Student: The residue that catches my eye at this site is an arginine on a strand of the target, a positive charge beside a greasy patch. The target is MoaD, the molybdenum cofactor biosynthesis protein, from Clostridia, and the binder is a 67-residue minibinder. These are the starting sequences.
Target: MAKIFLRFVGGSSARFRLTPAELEIETQTTVGELLKFLKGDEGYCPGELLSMVVIVNGRSIHTLEGYQTQLRDGDTVAILPFLAGG
Starting binder: HISLKEAVRMLREEDSEAVFARLAQSLLDRQEQYGEDSPEFKESYRAVMVASHYMKGGTIEEALAMQ

The two are predicted to dock like this:
Amino acid sequence: MAKIFLRFVGGSSARFRLTPAELEIETQTTVGELLKFLKGDEGYCPGELLSMVVIVNGRSIHTLEGYQTQLRDGDTVAILPFLAGG
Amino acid sequence: HISLKEAVRMLREEDSEAVFARLAQSLLDRQEQYGEDSPEFKESYRAVMVASHYMKGGTIEEALAMQ
């Protein structure tokens, strides 16, 4: 099990069924799997998730392995909607 | 506080991954310190979004137009 810390930025929490500040996950859980879990079965939409900016420990997942980026114990994951208003 | 203008200059002139990391940390600090309604947060948020688009291979001009 790994413990990660979640930050929902720019109103992104409205997109998810679950918005905990901290979460315990299985080792090797990916960003994509995390987002799917937070959405819940009824709210899952792959296209919507693809439009979000996800930052792991200050690095965009685009510079990592994208939605296949594996999360580790102590990681901070910030989630921003692509078109969040100011 | 890194202004949007400074963020754009940094992205063009410095290592974009390092610049993004600094902008992302500033955004999270501003959220906590000033809240999301503050001009400080909003400018930092825009800077992170511009940097994200640029790192994906887009242009800064495209990212600014998307705001």
């Amino acid at each position: 099990m790994a413990k990660i810390f979640l930050r929902f930025v720019g109103g992104s929490s409205a997109r998810f069924r679950l918005t905990p500040a901290e979460l315990e996950i299985e080792t090797q859980t990916t960003v994509g799997e995390l987002l799917k879990f937070l959405k819940g079965d009824e709210g899952y939409c792959p296209g919507e998730l693809l439009s979000m900016v996800v930052i792991v420990n200050g690095r965009s997942i685009h510079t990592l392995e994208g939605y296949q980026t594996q999360l580790r114990d102590g990681d901070t994951v910030a989630i921003l909607p692509f078109l969040a208003g100011g | 506080h890194i202004s949007l203008k400074e963020a754009v200059r940094m992205l063009r002139e410095e290592d974009s991954e390092a610049v993004f990391a600094r902008l992302a940390q500033s955004l999270l600090d501003r959220q906590e310190q000033y809240g999301e309604d503050s001009p400080e947060f909003k400018e930092s948020y825009r800077a992170v979004m511009v940097a994200s688009h640029y790192m994906k291979g887009g242009t800064i001009e495209e990212a600014l137009a998307m705001q």
How does the starting binder meet that arginine?

Tutor: Everything here, structures and outcomes alike, is computed rather than measured, so whether any of these designs really binds is unknown. In the model, the arginine is target Arg7. Binder Gln31, on helix 2, hydrogen-bonds to it and to the backbone of target Phe8, while binder Leu28 packs against it and hydrogen-bonds to it through its own backbone. Elsewhere on helix 2, Glu17 forms a salt bridge with target Arg59, Phe20 covers target Ile55 and the loop at Gly58 to Ser60, and Leu27 sits on target Val9 and Leu80. Helix 3 brings Phe41, Tyr45 and Met49 to the greasy strands and the loop around Pro81.

Student: Start with Ser52 to Asn. Ser52 is on helix 3, against target Val53. What does the substitution do to the predicted strength of the complex?

Tutor: It is predicted to strengthen it, so Asn52 joins the working design. The new residue still packs on Val53. Asn is larger than Ser and still polar, so it may simply fill the spot better, but the listed contact is the same and doesn't prove that.

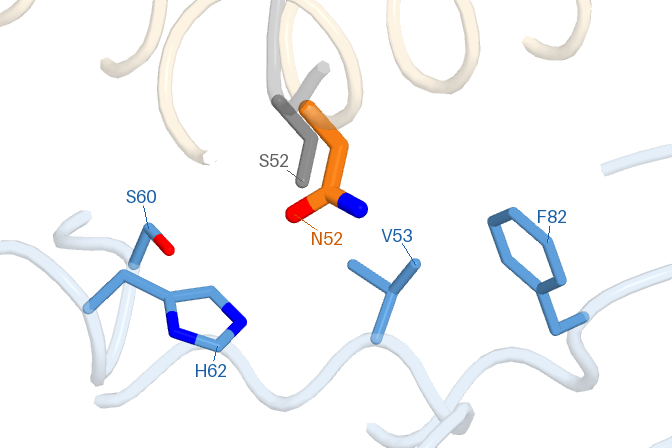
Ser52 to Asn, with the old side chain in gray, the new one in orange and target residues Val53, Ser60, His62 and Phe82 in blue. The close-ups each come from a single predicted structure, whose polar contacts are dashed; a bond that most other predictions lack is treated as absent in the text.

Student: Next, a double mutant: Tyr45 to Ile and Asn52 to Leu. Tyr45 packs on target Leu80 and hydrogen-bonds to the backbone of Pro81; Asn52 touches Val53. Would this hurt the binder's grip on the target?

Tutor: Yes, the model expects weaker binding, and the working design keeps Tyr45 and Asn52. Ile45 reaches target Leu83 but loses both of Tyr45's contacts, while Leu52 stays on Val53. An Ile side chain cannot hydrogen-bond, which probably matters here, though the two substitutions aren't separated.

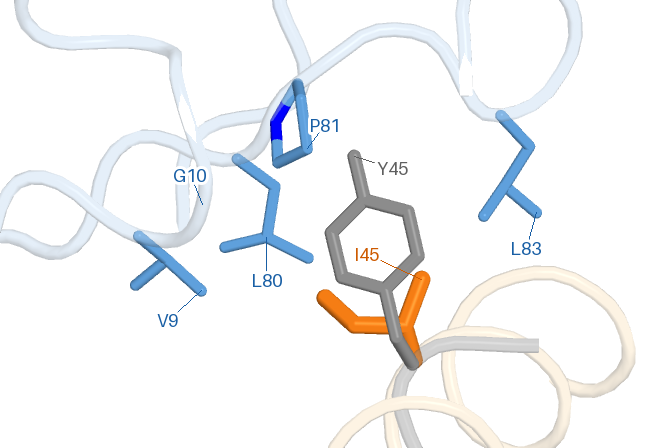
Tyr45 to Ile, with target residues Val9, Gly10, Leu80, Pro81 and Leu83.

Student: Now three together: Glu17 to Asp, Ala21 to Gln and Lys56 to Ala. Glu17 has its salt bridge with target Arg59 and also contacts Thr63, with a hydrogen bond. Ala21 only grazes Gly58, and Lys56 lies on His62. Would predicted binding suffer?

Tutor: No, it is predicted to improve, and all three are carried forward. Asp17 keeps the salt bridge and the packing on Thr63 but gives up the hydrogen bond. Gln21 still only grazes Gly58, and Ala56 still touches His62. These contacts don't explain the gain, and nothing shows which substitution brings it.

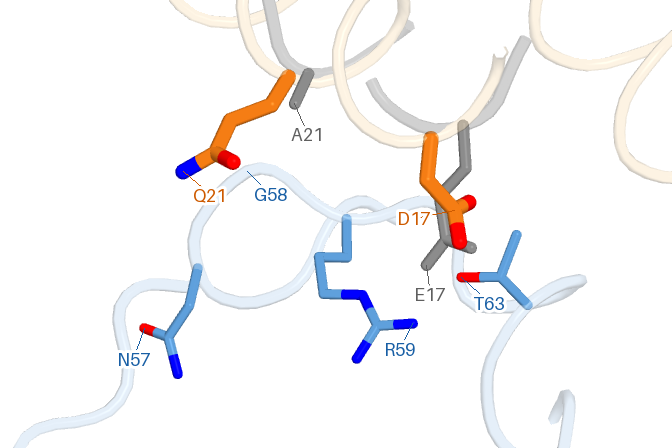
Glu17 to Asp and Ala21 to Gln, with target residues Asn57, Gly58, Arg59 and Thr63.

Student: Another triple: Asp17 to Ser, Gln31 to Lys and Tyr45 to Asn. Asp17 pairs with target Arg59, Gln31 bonds to Arg7 and the Phe8 backbone and packs on Val9, and Tyr45 has Gly10, Leu80 and the Pro81 backbone. What does this do to predicted affinity for the target?

Tutor: It lowers it greatly, by prediction, so none of the three is kept. The model no longer places this mutant reliably on the target, so there are no new contacts to trust. The charges offer a likely reason: Ser17 has none to offer Arg59, and Lys31 brings a positive charge towards the positive Arg7. How much each substitution contributes is unknown.

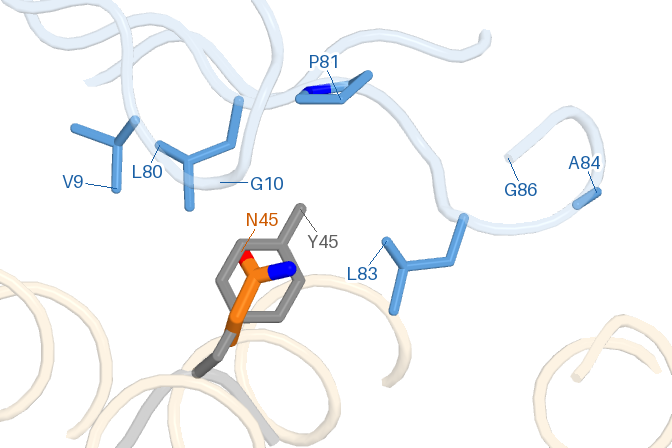
Tyr45 to Asn, with target residues Val9, Gly10, Leu80, Pro81, Leu83, Ala84 and Gly86.

Student: Then what about the opposite charge, Gln31 to Glu, made together with Met55 to Leu? Gln31 has the contacts you just heard, and Met55 packs on target Ser60 and Thr63. Does the pair tighten or loosen the modelled complex?

Tutor: It tightens the complex in the model, and both substitutions enter the working design. Glu31 forms a salt bridge with target Arg7, stays on Val9 and hydrogen-bonds to the backbone of Gly10. Leu55 keeps Thr63 but leaves Ser60. The likely reason is opposite charges meeting at Arg7, though Leu55 may share the credit.

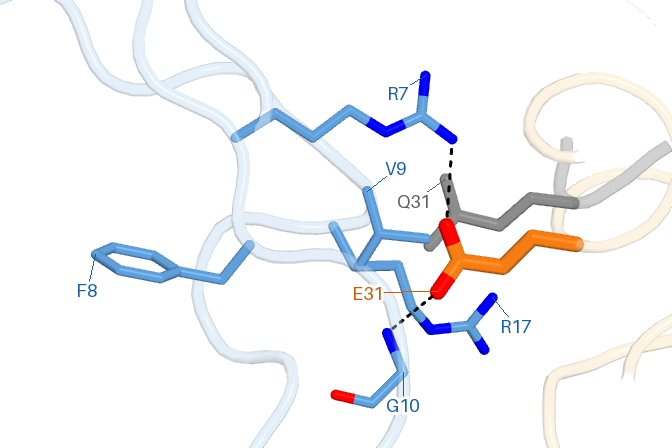
Gln31 to Glu, with target residues Arg7, Phe8, Val9, Gly10 and Arg17.

Student: Glu36 to Ile, alone. Glu36 is in the loop between helices 2 and 3, touching target Gly10. If I want a design with stronger predicted binding, is this mutant worth synthesizing?

Tutor: Probably not; predicted binding is about the same, and the working design keeps Glu36. Ile36 stays on Gly10 and adds contacts with Ser12 and Arg17 of the target. Those extra contacts bring no visible benefit, and the model doesn't show why.

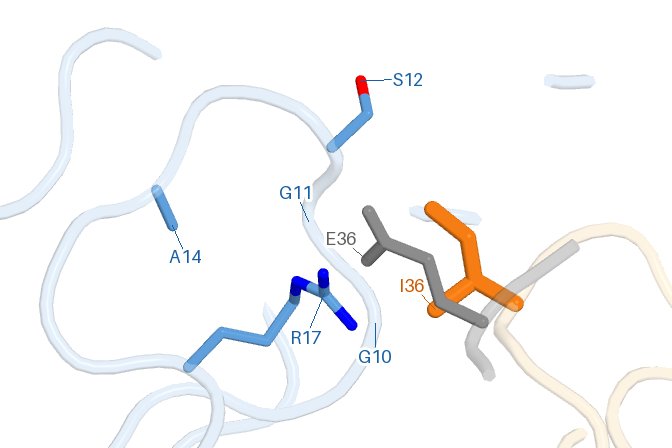
Glu36 to Ile, with target residues Gly10, Gly11, Ser12, Ala14 and Arg17.

Student: Two aromatic swaps on helix 3: Phe41 to Tyr and Tyr45 to Trp. Phe41 packs on target Val9 and Gly10. Tyr45 packs on Leu80 and Leu83 and bonds to the Pro81 backbone. What do they do to the predicted strength of the complex?

Tutor: They weaken it, the model predicts, and neither is kept. Tyr41 has only faint contact with Val9 and Gly10. Trp45 packs on Pro81 and Leu83 but loses Leu80 and the hydrogen bond. The larger Trp may fit less well in Tyr45's place, but this mutant can't separate that from the change at 41.

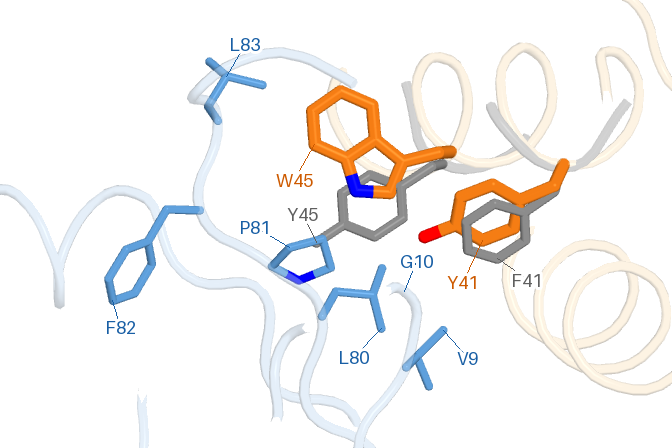
Phe41 to Tyr and Tyr45 to Trp, with target residues Val9, Gly10, Leu80, Pro81, Phe82 and Leu83.

Student: Phe20 to Met with Ala56 to Leu. Phe20 now covers target Val53, Ile55, Arg59 and Ser60, while Ala56 touches His62. Would this mutant hurt the binder's grip?

Tutor: Yes, it is predicted to weaken binding badly, so Phe20 and Ala56 stay. The model can't settle how this mutant would sit, so its contacts can't be read. Met lacks Phe's flat aromatic ring, and Leu is bulkier than Ala; either could be responsible.

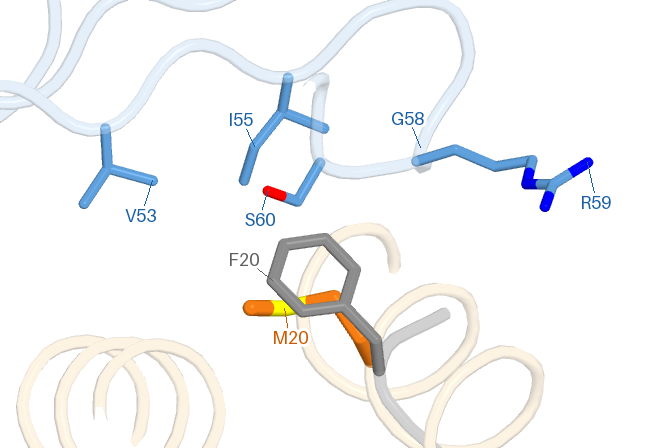
Phe20 to Met, with target residues Val53, Ile55, Gly58, Arg59 and Ser60.

Student: Glu36 to Asp, with Phe41 to Tyr again. Glu36 touches target Gly10; Phe41 is on Val9 and Gly10. If both were made, would predicted binding suffer?

Tutor: No, it is predicted to improve, and both are carried forward. Asp36 stays on Gly10, and Tyr41 keeps Val9 but leaves Gly10. Nearby, Leu28 regains its backbone hydrogen bond to Arg7 and Tyr45 touches Pro81, while Leu27 loses Val9. Since Tyr41 is acceptable in this pairing, Trp45 looks the likelier culprit in the earlier aromatic double. The source of the gain remains unresolved.

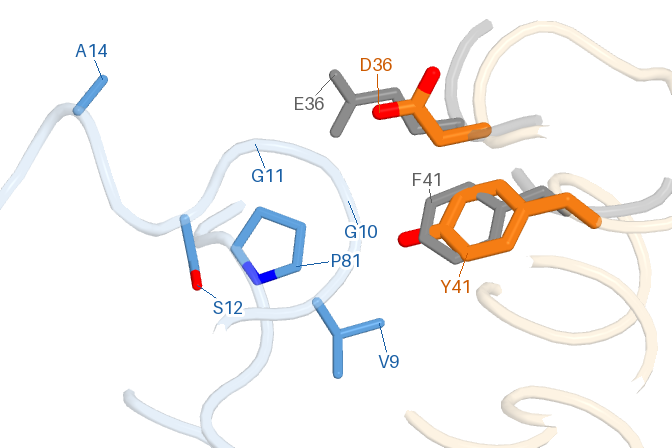
Glu36 to Asp and Phe41 to Tyr, with target residues Val9, Gly10, Gly11, Ser12, Ala14 and Pro81.

Student: Glu31 to Arg and Asp36 to Ser. Glu31 holds the salt bridge with target Arg7, plus Val9 and the Gly10 backbone; Asp36 touches Gly10. What does this do to predicted affinity?

Tutor: It lowers it sharply in the prediction, and the working design stands. No dependable placement emerges, so the new contacts are unknown. Arg31 would put like charge near Arg7, a probable reason for the loss, though Ser36 came along too.

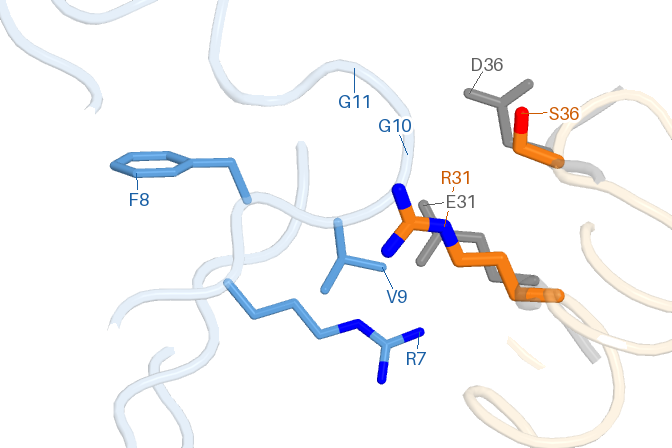
Glu31 to Arg and Asp36 to Ser, laid onto the earlier design's pose, with target residues Arg7, Phe8, Val9, Gly10 and Gly11.

Student: Asp17 to Glu, Asp36 to Asn and Ala56 to Val. Asp17 pairs with target Arg59 and packs on Thr63, Asp36 touches Gly10, and Ala56 touches His62. Does this tighten or loosen the modelled complex?

Tutor: It loosens it severely in the model, and none is kept. Again, there is no trustworthy arrangement to inspect. The result is puzzling: Glu17 has the same charge as Asp17, and the starting binder carried it. Nothing here identifies which substitution does the damage.

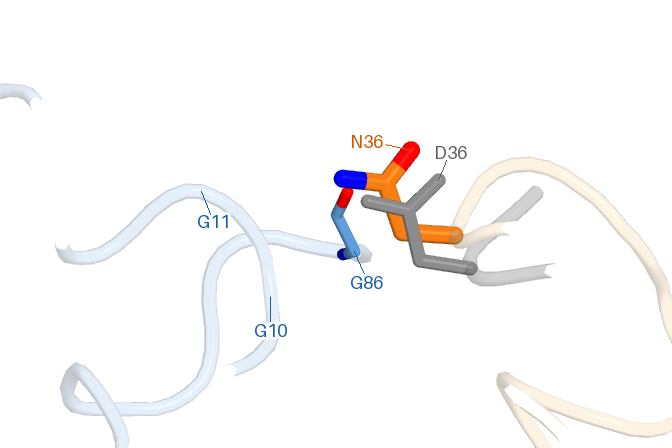
Asp36 to Asn, with target residues Gly10, Gly11 and Gly86.

Student: Asp17 to Gly, Glu31 to Ile and Leu55 to Ile. The two acids hold target Arg59 and Arg7, and Leu55 packs on Thr63. Does the model make this one worth synthesizing, if a stronger complex is the goal?

Tutor: No, it is predicted to bind much worse, so the working design is unchanged. Gly17 only brushes Thr63, Ile31 keeps Val9 alone, and Ile55 touches His62 and Thr63. Both salt bridges are gone, the most likely reason for the loss. Leu28 also loses its backbone hydrogen bond to Arg7.

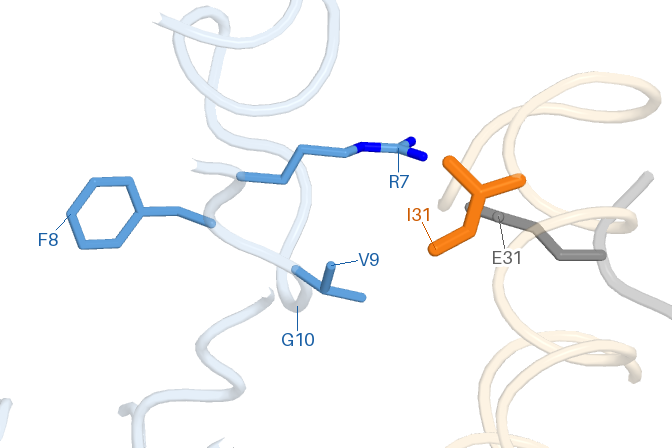
Glu31 to Ile, with target residues Arg7, Phe8, Val9 and Gly10.

Student: Phe20 to Tyr and Leu28 to Val. Phe20 packs on target Ile55, Arg59 and Ser60; Leu28 packs on Arg7 and Val9, with its backbone bonded to Arg7. What happens to the predicted strength of the complex?

Tutor: The model predicts a large weakening, and both originals stay. It gives no reliable new contacts. Tyr adds a polar hydroxyl to the ring, and Val is smaller than Leu, so either might disturb the packing.

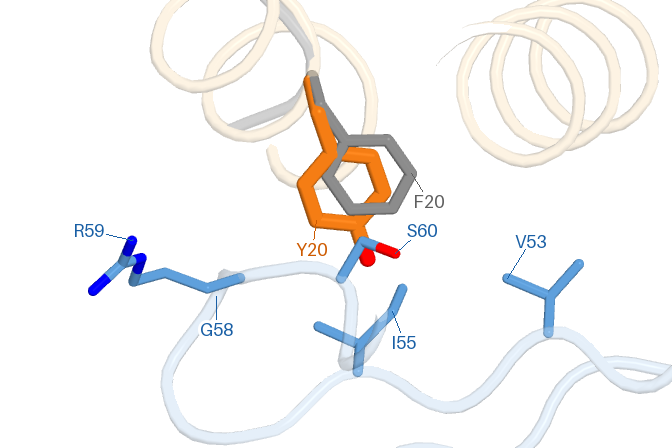
Phe20 to Tyr, laid onto the earlier design's pose, with target residues Val53, Ile55, Gly58, Arg59 and Ser60.

Student: Leu28 to Glu and Tyr41 to Met. Leu28 has those same contacts, and Tyr41 packs on Val9. Would this mutant hurt the binder's grip on the target?

Tutor: Yes, binding is predicted to be far weaker, and neither is kept. Glu28 does form a salt bridge with Arg7, but contact with Val9 and the backbone hydrogen bond disappear. Met41 has no lasting contact with the target. The added charge apparently doesn't repay the lost greasy packing.

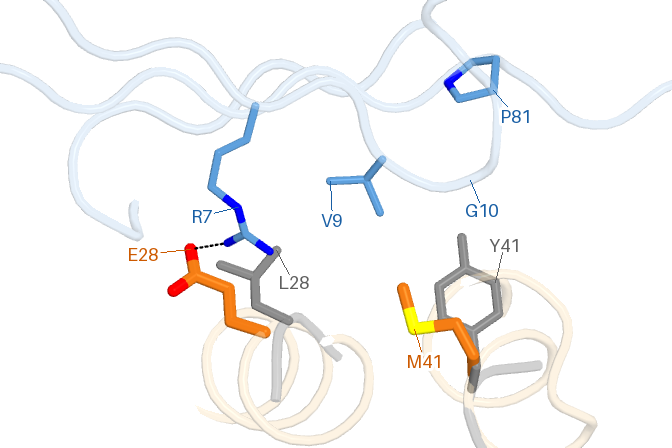
Leu28 to Glu and Tyr41 to Met, with target residues Arg7, Val9, Gly10 and Pro81.

Student: Glu28 once more, now with Ala24 to Leu and Tyr41 to His. Ala24 grazes target Ile55 and Gly58; Leu28 and Tyr41 are as before. Would predicted binding suffer?

Tutor: Yes, heavily, according to the model, and the working design keeps all three of its residues. Leu24 packs on Ile55, and His41 moves to Gly10. Glu28 pairs with Arg7, but Glu31 loses its own salt bridge there. The new charge seems to replace an existing contact rather than add one.

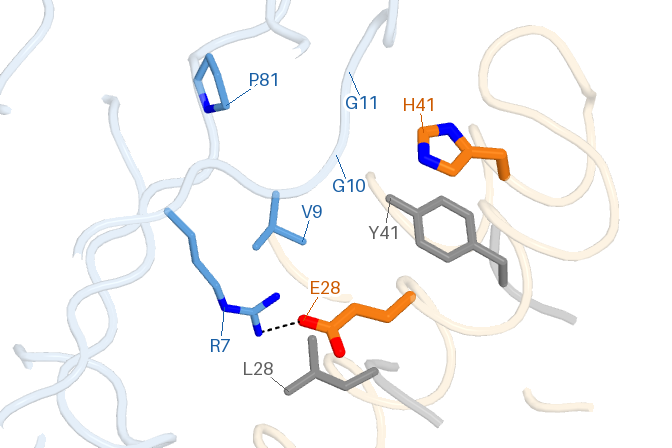
Leu28 to Glu and Tyr41 to His, with target residues Arg7, Val9, Gly10, Gly11 and Pro81.

Student: Leu27 to Trp, by itself. Leu27 packs on target Leu80. What does it do to predicted affinity?

Tutor: It lowers it drastically, by prediction, and Leu27 stays. The model finds no settled placement for this mutant. Trp is much larger than Leu, so crowding is a reasonable inference. Here the loss belongs to a single substitution.

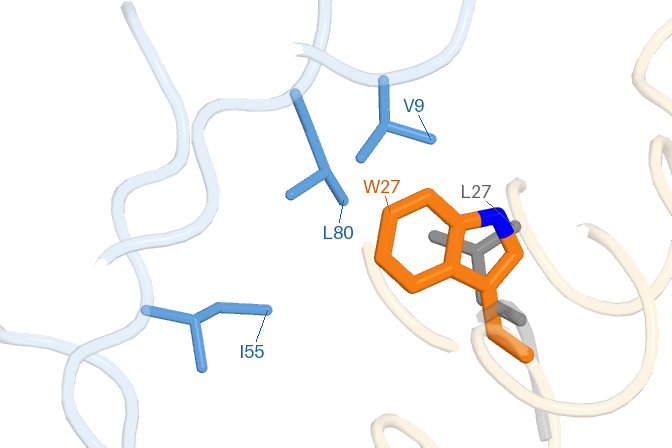
Leu27 to Trp, with target residues Val9, Ile55 and Leu80.

Student: So where does the working design finish?

Tutor: With the mutant that brought in Asp36 and Tyr41, the best overall and predicted to bind far better than the start. It also carries Asp17, Gln21, Glu31, Asn52, Leu55 and Ala56.
Final binder: HISLKEAVRMLREEDSDAVFQRLAQSLLDREEQYGDDSPEYKESYRAVMVANHYLAGGTIEEALAMQ

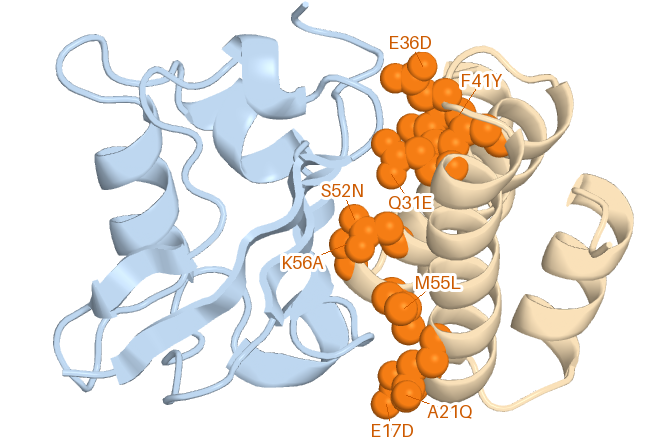
The whole final complex, with the target in pale blue, the binder in pale orange and the side chains that differ from the start as orange spheres.

Student: What does this target want from a binder, then?

Tutor: The predictions favor acids facing two of its arginines: Glu31 for Arg7 and Asp17 for Arg59. Neutral or positive replacements there appear only in failing combinations, apart from the original Gln31, which was workable but less favored.

Between those acids, they favor a snug greasy face. Leu27 is the clearest case, since Trp fails there alone. Keeping Phe20 and Leu28 is also favored, though their replacements were always tested with others. At 45, Tyr offers both packing and a hydrogen bond to the Pro81 backbone; Ile, Asn and Trp all sit in weaker mutants.

On helix 3, Asn52 is favored over Ser on its own evidence. Tyr41, Leu55 and a small Ala56 belong to the best design, but their separate contributions are unknown. Loop position 36 accepts Glu or Ile about equally, and Asp arrives with a gain.

What to avoid, on these predictions, is positive charge near Arg7, an acid in place of Leu28, and extra bulk at Leu27. More contacts alone are no guarantee, as Ile36 shows.